User: How does the starting nanobody sit on its target, an antibiotic biosynthesis monooxygenase from Luteitalea pratensis?

Target: MSEASVEVRVEWSVLPPQVDAVGGVLHALLSATRGEPGCRTCTLATDMGTLVTLRLREVWDSEDALRQHLRSPRFEALASLLESAITQPRVEFVLPTGTRGFEYARGVRDAIEGTR

Starting design: QVQLVESGGGSVQAGGSLRLSCAASGKTSSIKAMGWFRQAPGKEREGVAALDTRLQITYYADSVKGRFTVSLDNAKNTVYLQMNSLKPEDTALYYCAAGLRETFRVLEAESYDYWGQGTQVTVSA

Here is the predicted structure of the unmutated complex.
Amino acid sequence: MSEASVEVRVEWSVLPPQVDAVGGVLHALLSATRGEPGCRTCTLATDMGTLVTLRLREVWDSEDALRQHLRSPRFEALASLLESAITQPRVEFVLPTGTRGFEYARGVRDAIEGTR
Amino acid sequence: QVQLVESGGGSVQAGGSLRLSCAASGKTSSIKAMGWFRQAPGKEREGVAALDTRLQITYYADSVKGRFTVSLDNAKNTVYLQMNSLKPEDTALYYCAAGLRETFRVLEAESYDYWGQGTQVTVSA
């Protein structure tokens, strides 16, 4: 269980004039993220059309490694980049217990809200 | 100098798959981008799929997203184009290209310095 790999899948779209600025940030993030402990792969695919759709996929050795990444400045920068999306981004965390949305990351990063 | 040789073209029925290969030789360490372009009769040449060689970030024309995958085998200096779910509209002469500059404009022909002779892909209904 704790040794099973986990995935992050992020997809969002930007306007074509934004592609150079977004690409530069993502280039730096990919390089840095690949160097983090437990990162098995970190890949980016870009579909170039009327809108530019970006598809980021990360594979981590364990949920613990992913959680450390989610607390990092690199994930914070990615989250800020998603504010450039023209449509609601799709963010999925594929865990042994099932697929979770962005709320998973928020829970890992933040002090817990008093809702329980 | 860089030389590029494409292979893997052929005829296939719609819905089928083909895998194109492009072997690079010469000063291959200078290559910063590799891409696939295509040209159908009477149409302008268009970028199909490309990658940068350092981080292997991939780029796709919207018309092929989800169906085509570009990849690089550094040990063989060979870039591949896996083409799935082929349509008659994919019929074209496919060219491999190599560029010496890092760029995000990897689907634009102007970014490329070396070109292969092309390999024909024909998709019948």
């Amino acid at each position: 269980m704790s040794e099973a790999s986990v995935e992050v899948r992020v997809e969002w779209s930007v306007l074509p004039p934004q592609v150079d600025a977004v690409g530069g940030v993502l280039h730096a993030l990919l390089s840095a993220t690949r160097g983090e402990p437990g990162c098995r792969t970190c890949t980016l695919a870009t579909d170039m059309g009327t809108l530019v759709t970006l598809r980021l996929r990360e594979v981590w050795d364990s949920e613990d490694a992913l959680r450390q990444h989610l607390r990092s400045p690199r994930f914070e920068a990615l989250a800020s980049l998603l504010e450039s999306a023209i449509t609601q981004p799709r963010v999925e965390f594929v865990l042994p217990t099932g697929t979770r949305g962005f709320e998973y990351a928020r829970g890992v990063r933040d002090a817990i809200e008093g809702t329980r | 100098q860089v030389q590029l040789v494409e292979s893997g073209g052929g005829s296939v029925q719609a819905g089928g798959s083909l895998r194109l290969s492009c072997a690079a030789s010469g000063k291959t360490s200078s290559i910063k981008a590799m891409g696939w372009f295509r040209q159908a009769p009477g149409k302008e040449r268009e970028g199909v799929a490309a990658l940068d060689t350092r981080l292997q970030i991939t780029y796709y024309a919207d018309s092929v997203k989800g169906r085509f995958t570009v990849s690089l085998d550094n040990a063989k200096n060979t870039v591949y184009l896996q083409m799935n779910s082929l349509k008659p509209e994919d019929t074209a002469l496919y060219y491999c290209a190599a560029g010496l500059r890092e760029t995000f404009r990897v689907l634009e022909a102007e970014s490329y310095d070396y070109w292969g002779q092309g390999t024909q892909v024909t998709v019948s209904a």

Model: All structures and binding effects here are predictions and may be mistaken. Numbering runs sequentially along each chain, without an antibody scheme.

CDR2 and the adjoining framework lie along a target strand, with T58, Y60 and D62 making backbone hydrogen bonds to target L44, T46 and M48. Nanobody R54, L55, I57 and F104 gather around H27 on a target helix. In CDR3, R105 forms a salt bridge with target D20, and L107 rests against target M48.

User: What do the mutations D52G and Y59D in CDR2 do, with L107H in CDR3?

Model: The candidate scores far below the start, our first baseline, and has no reliable pose. Y59 lay against target T46 and L107 against target M48, so more polar replacements may weaken that packing, while glycine could loosen CDR2.

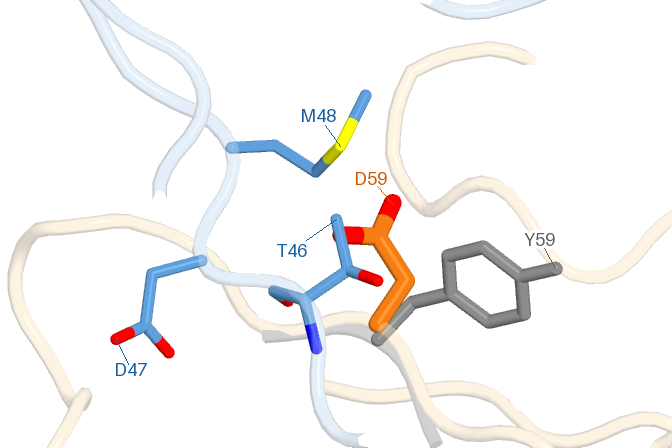
Y59D is overlaid on the earlier pose near target T46, D47 and M48, with the old side chain gray, the new one orange and target residues blue. Here and below, any dashes link polar atoms that lie close in one sampled model; the text counts only contacts that most of the models share.

User: And Y59F, F104W and L107I?

Model: The predicted effect is strongly negative, and the placement is uncertain. These mutations are chemically conservative, but shape matters too: tryptophan may be too large where F104 meets target G23, G24 and H27. No single mutation can be blamed.

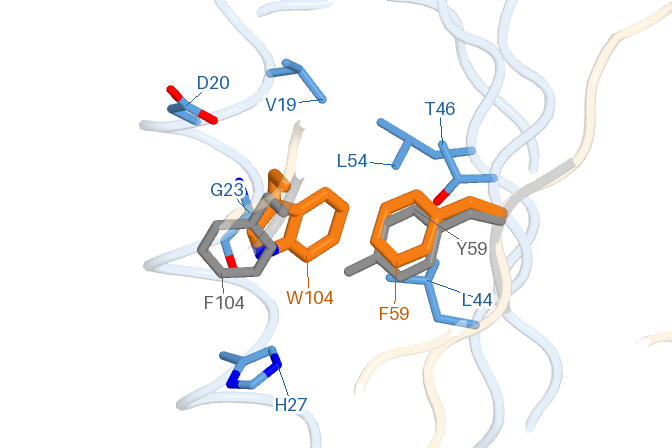
F104W and Y59F are shown with target residues including G23, H27 and T46.

User: What about L55E and Y59H, both in CDR2?

Model: This is a better predicted binder and becomes the baseline. E55 keeps leucine's contact with target H27 and the backbone hydrogen bond to target R34, and its negative charge adds a salt bridge to that arginine. H59 hydrogen-bonds to target T46, which tyrosine only leaned on, and reaches target M48. Either mutation could explain the gain.

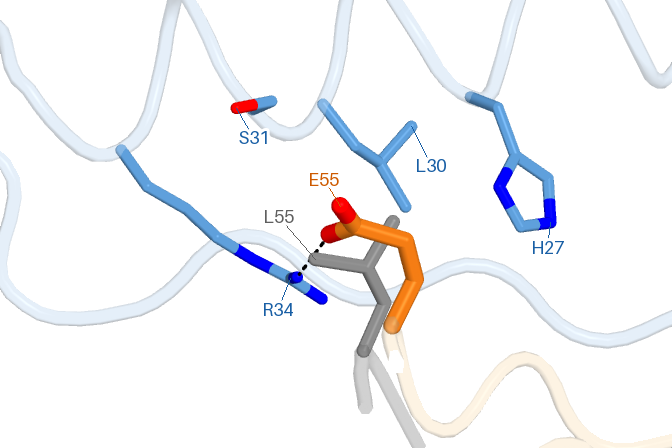
L55E is shown with target H27, L30, S31 and R34.

User: How do D52S and R54Y fare in the same loop?

Model: They score below the baseline. Y54 lies against target H27 but lacks arginine's hydrogen bond to it, and S52 loses aspartate's faint contact there. Nanobody F104 picks up target L44, which apparently does not compensate.

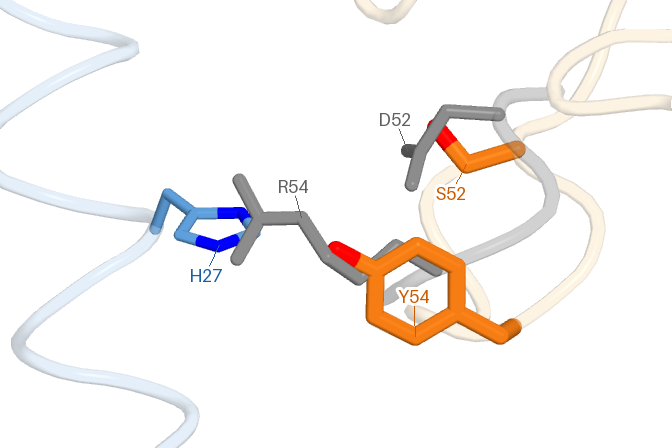
R54Y and D52S are shown beside target H27.

User: Suppose T53V comes with the reversions E55L and H59Y?

Model: That is far inferior by the score. The salt bridge to target R34, the hydrogen bond to target T46 and position 59's contact with target M48 all disappear, consistent with their being useful. Position 53 has no lasting target contact either way, though valine could affect the loop's shape.

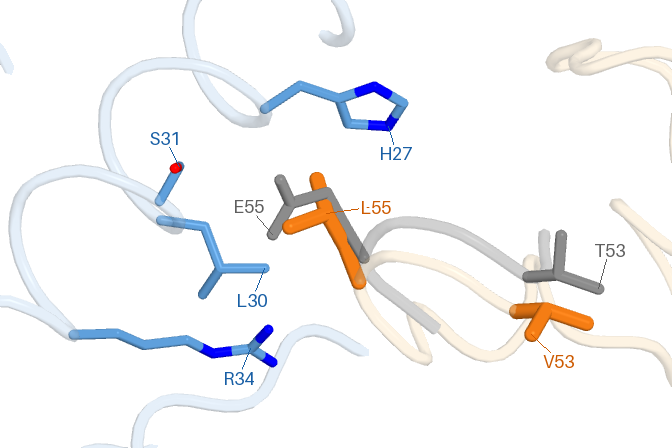
E55L and T53V are shown with target H27, L30, S31 and R34.

User: What happens with Q56H and T58F in CDR2, plus E102R in CDR3?

Model: The candidate scores above the baseline and replaces it. Where glutamine only grazed target L44, H56 makes a backbone hydrogen bond to it and rests on target T43. F58 keeps the backbone pairing and lays its ring over target T43 and A45, plausibly covering the strand better than threonine can.

R102 packs against and hydrogen-bonds to target H27, whereas glutamate had no steady partner. Nanobody F104 also gains target L26 and L44. The three mutations share the credit.

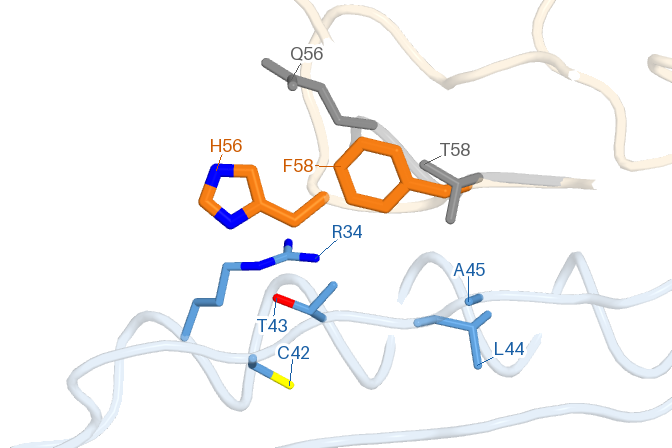
T58F and Q56H are shown with target residues including T43, L44 and A45.

User: How about D52P, R102L and F104M?

Model: Together they are predicted to be very harmful, and no dependable pose emerges. Leucine cannot supply R102's hydrogen bond to target H27, and flexible methionine may fill the space among target V19, G23, L26 and L44 less well than a ring. Proline could also distort CDR2.

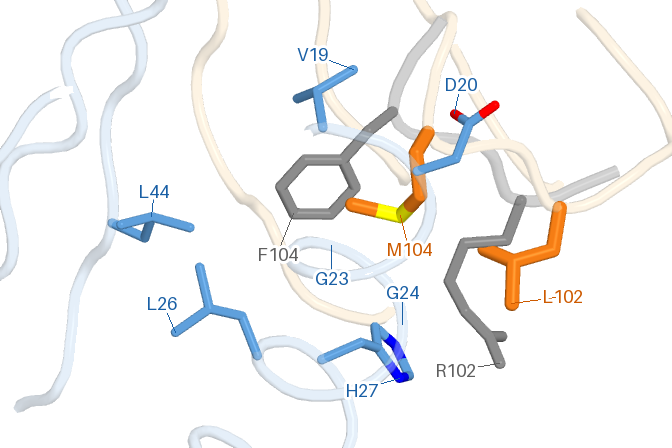
F104M and R102L are overlaid on the earlier pose near target V19, G23, L26, H27 and L44.

User: What follows from H56V, F58S and L107Y?

Model: A much poorer predicted binder. The backbone bonds at 56 and 58 survive, but V56 touches target R34 instead of T43, and little S58 leaves target T43 and A45 uncovered. Y107 still meets target M48, while H59 loses that residue and F104 loses target L26. Backbone pairing alone seems insufficient.

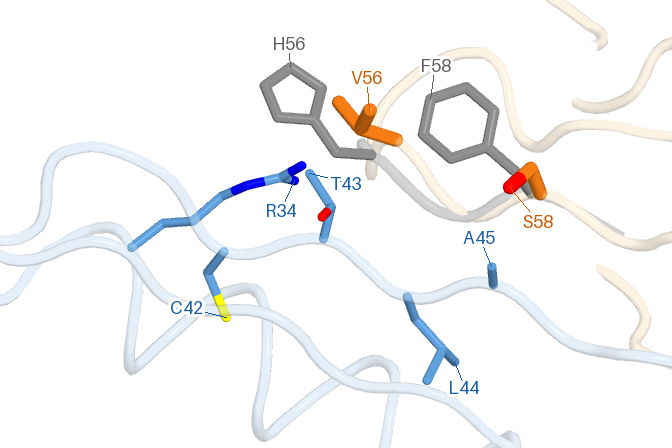
F58S and H56V are shown with target R34, T43, L44 and A45.

User: And A33L in CDR1, with G99A and V106A in CDR3?

Model: The predicted effect is positive, and all three carry forward into the baseline. None of these positions touches the target steadily before or after, so contacts do not explain it. The mutations may help the loops hold their shape.

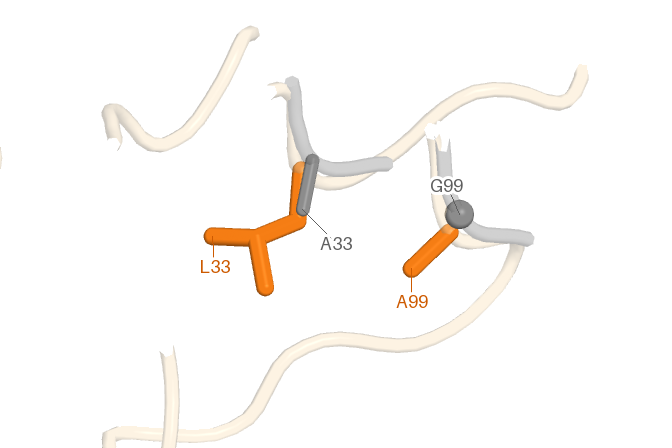
A33L and G99A are shown, with no target residue close enough to draw.

User: What if three CDR2 neighbors change, as H56V, I57Y and F58V?

Model: The candidate scores far below the baseline, without a trustworthy pose. I57 fits against target L30 and L44, between helix and strand, where tyrosine may be too bulky. The valines also remove both rings that covered target T43.

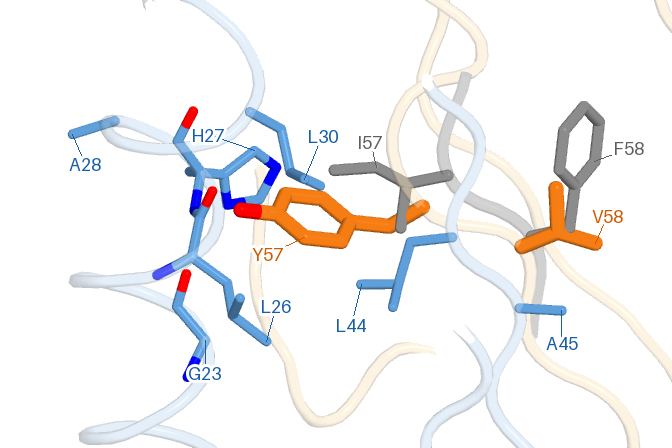
I57Y and F58V are overlaid on the earlier pose near target H27, L30, L44 and A45.

User: Where do E55I, H56R and R102F land?

Model: Far below the baseline. I55 touches target H27 and L30 and makes a backbone hydrogen bond to target R34, but cannot form the salt bridge. R56 gives up target T43 and the backbone bond, only brushing target L44 and R34, whose like charge may repel it. F102 packs against target H27, as arginine does in this baseline.

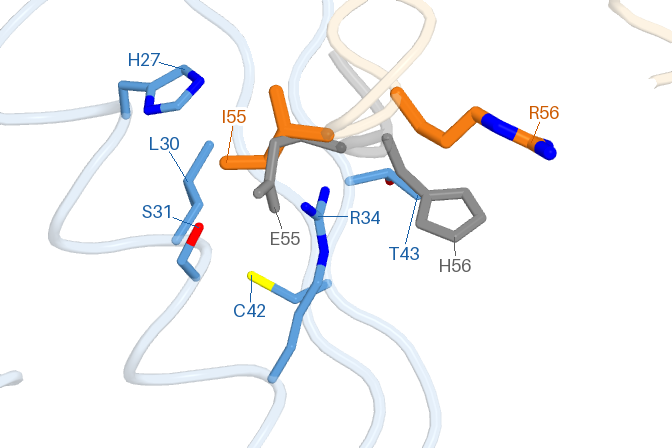
E55I and H56R are shown with target H27, L30, R34 and T43.

User: What about D52L in CDR2 and T103V in CDR3?

Model: The predicted effect is heavily negative, with the pose left uncertain. D52 only skimmed target H27, and T103 target D20, so those contacts explain little. Their polar groups may instead support the nanobody's loops.

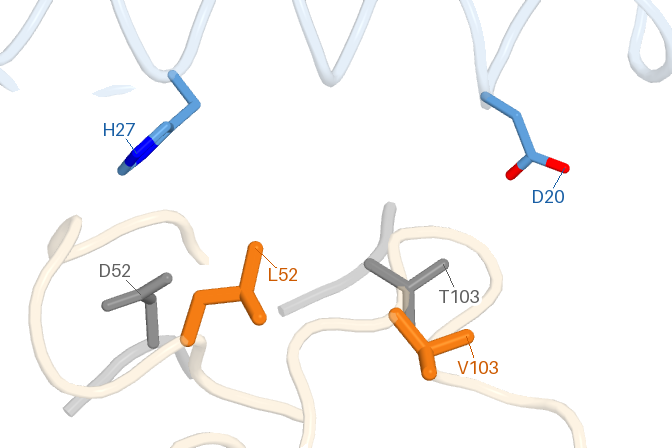
T103V and D52L are shown with target D20 and H27.

User: How do I57L, F58E and R102K compare?

Model: They make a far poorer predicted binder. L57 keeps target L44 but loses L30, suggesting that isoleucine's branching fits better. E58 retains the backbone bonds and target A45 but loses T43, while K102 still meets target H27. The losses spread: E55's salt bridge goes, as do H59's contact with target M48 and F104's with target L26.

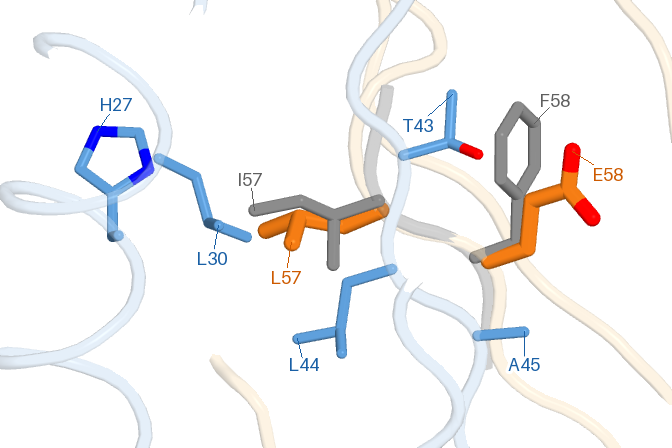
F58E and I57L are shown with target L30, T43, L44 and A45.

User: And F58I, H59Y and F104P?

Model: This candidate is greatly inferior by the score and has no convincing placement. It removes the ring over target T43 and A45 and histidine's hydrogen bond to target T46. Proline is also unlikely to span the patch F104 covers, now target V19, G23, L26, L44 and T46.

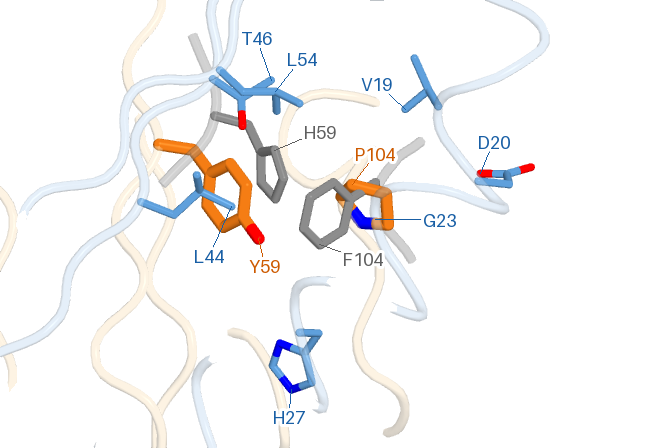
F104P and H59Y are shown with target residues including V19, G23, L44 and T46.

User: What does restoring two starting residues do, through E55L and F58T?

Model: It is predicted to be very harmful, leaving no reliable pose. Leucine cannot pair a charge with target R34, and threonine offers less surface to target T43 and A45. Both residues allow a pose in the starting design, so their effect seems to depend on their surroundings.

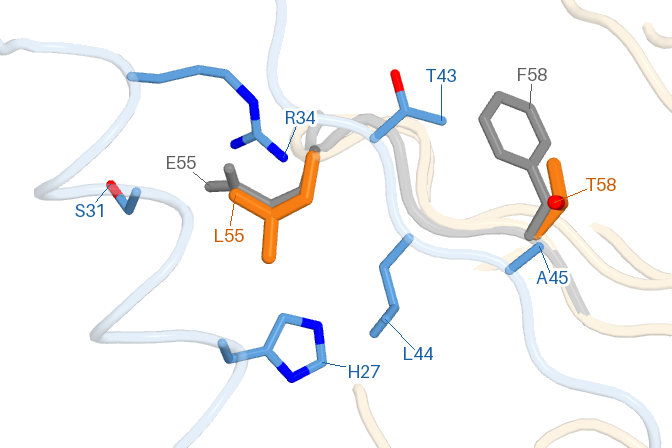
E55L and F58T are overlaid on the earlier pose near target R34, T43 and A45.

User: And E55Y and F58K at those same positions?

Model: They also score far below the baseline, with an uncertain pose. Tyrosine lacks the negative charge that suits target R34, and lysine swaps a flat ring for a flexible, charged chain. Size alone apparently cannot stand in for the original pair.

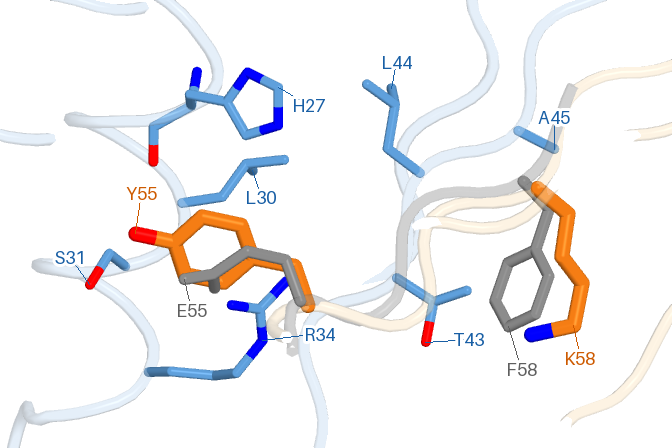
E55Y and F58K are overlaid on the earlier pose near target H27, R34, T43 and A45.

User: What do D52S and H56D do?

Model: They are predicted to be harmless, scoring about level, and the baseline stays. D56 keeps histidine's contact with target T43 and backbone bond to target L44, so a ring seems optional there. S52 loses the faint touch on target H27. E55 trades its salt bridge for a hydrogen bond to target H27, suggesting the bridge is replaceable. The result also points tentatively to R54Y as the liability in the earlier D52S candidate.

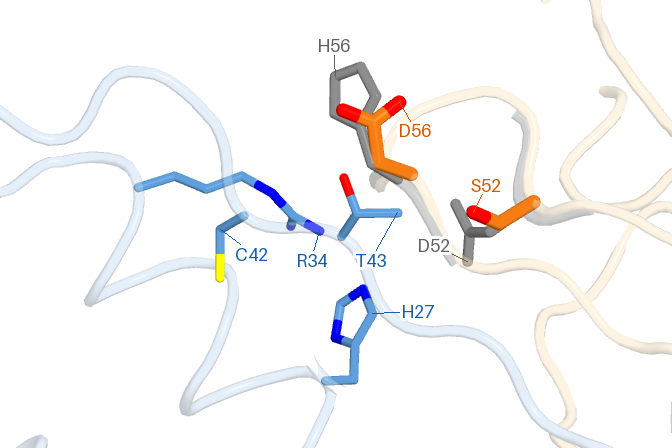
H56D and D52S are shown with target H27, R34, C42 and T43.

User: Which design comes out best overall?

Model: The one carrying A33L, L55E, Q56H, T58F, Y59H, G99A, E102R and V106A. It scores far above the start, with a confidently predicted interface.

Final design: QVQLVESGGGSVQAGGSLRLSCAASGKTSSIKLMGWFRQAPGKEREGVAALDTREHIFHYADSVKGRFTVSLDNAKNTVYLQMNSLKPEDTALYYCAAALRRTFRALEAESYDYWGQGTQVTVSA

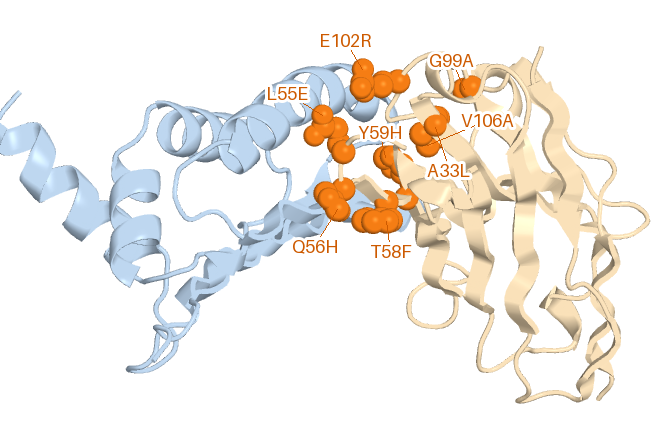
The whole final complex is shown, with the target pale blue, the nanobody pale orange and side chains that differ from the start as orange spheres.

User: So what does this target want from a binder?

Model: The predictions favor backbone pairing from nanobody positions 56, 58, 60 and 62 to target L44, T46 and M48, reinforced by well-fitted side chains. That means phenylalanine at 58 over target T43 and A45, isoleucine at 57 against target L30 and L44, histidine at 59 bonding to target T46, and histidine or aspartate at 56.

Along the helix, they favor glutamate at 55 near target R34 and H27, arginine at 102 against target H27, and phenylalanine at 104 in the hydrophobic patch between helix and strand. Nanobody R105 with target D20 and L107 with target M48 persist from the start, and L33, A99 and A106 seem to help indirectly as a group.

They disfavor replacing F58, F104 or E55, reshaping I57, and putting glycine, proline or leucine at 52. Since the mutations come in groups, each single preference remains an inference.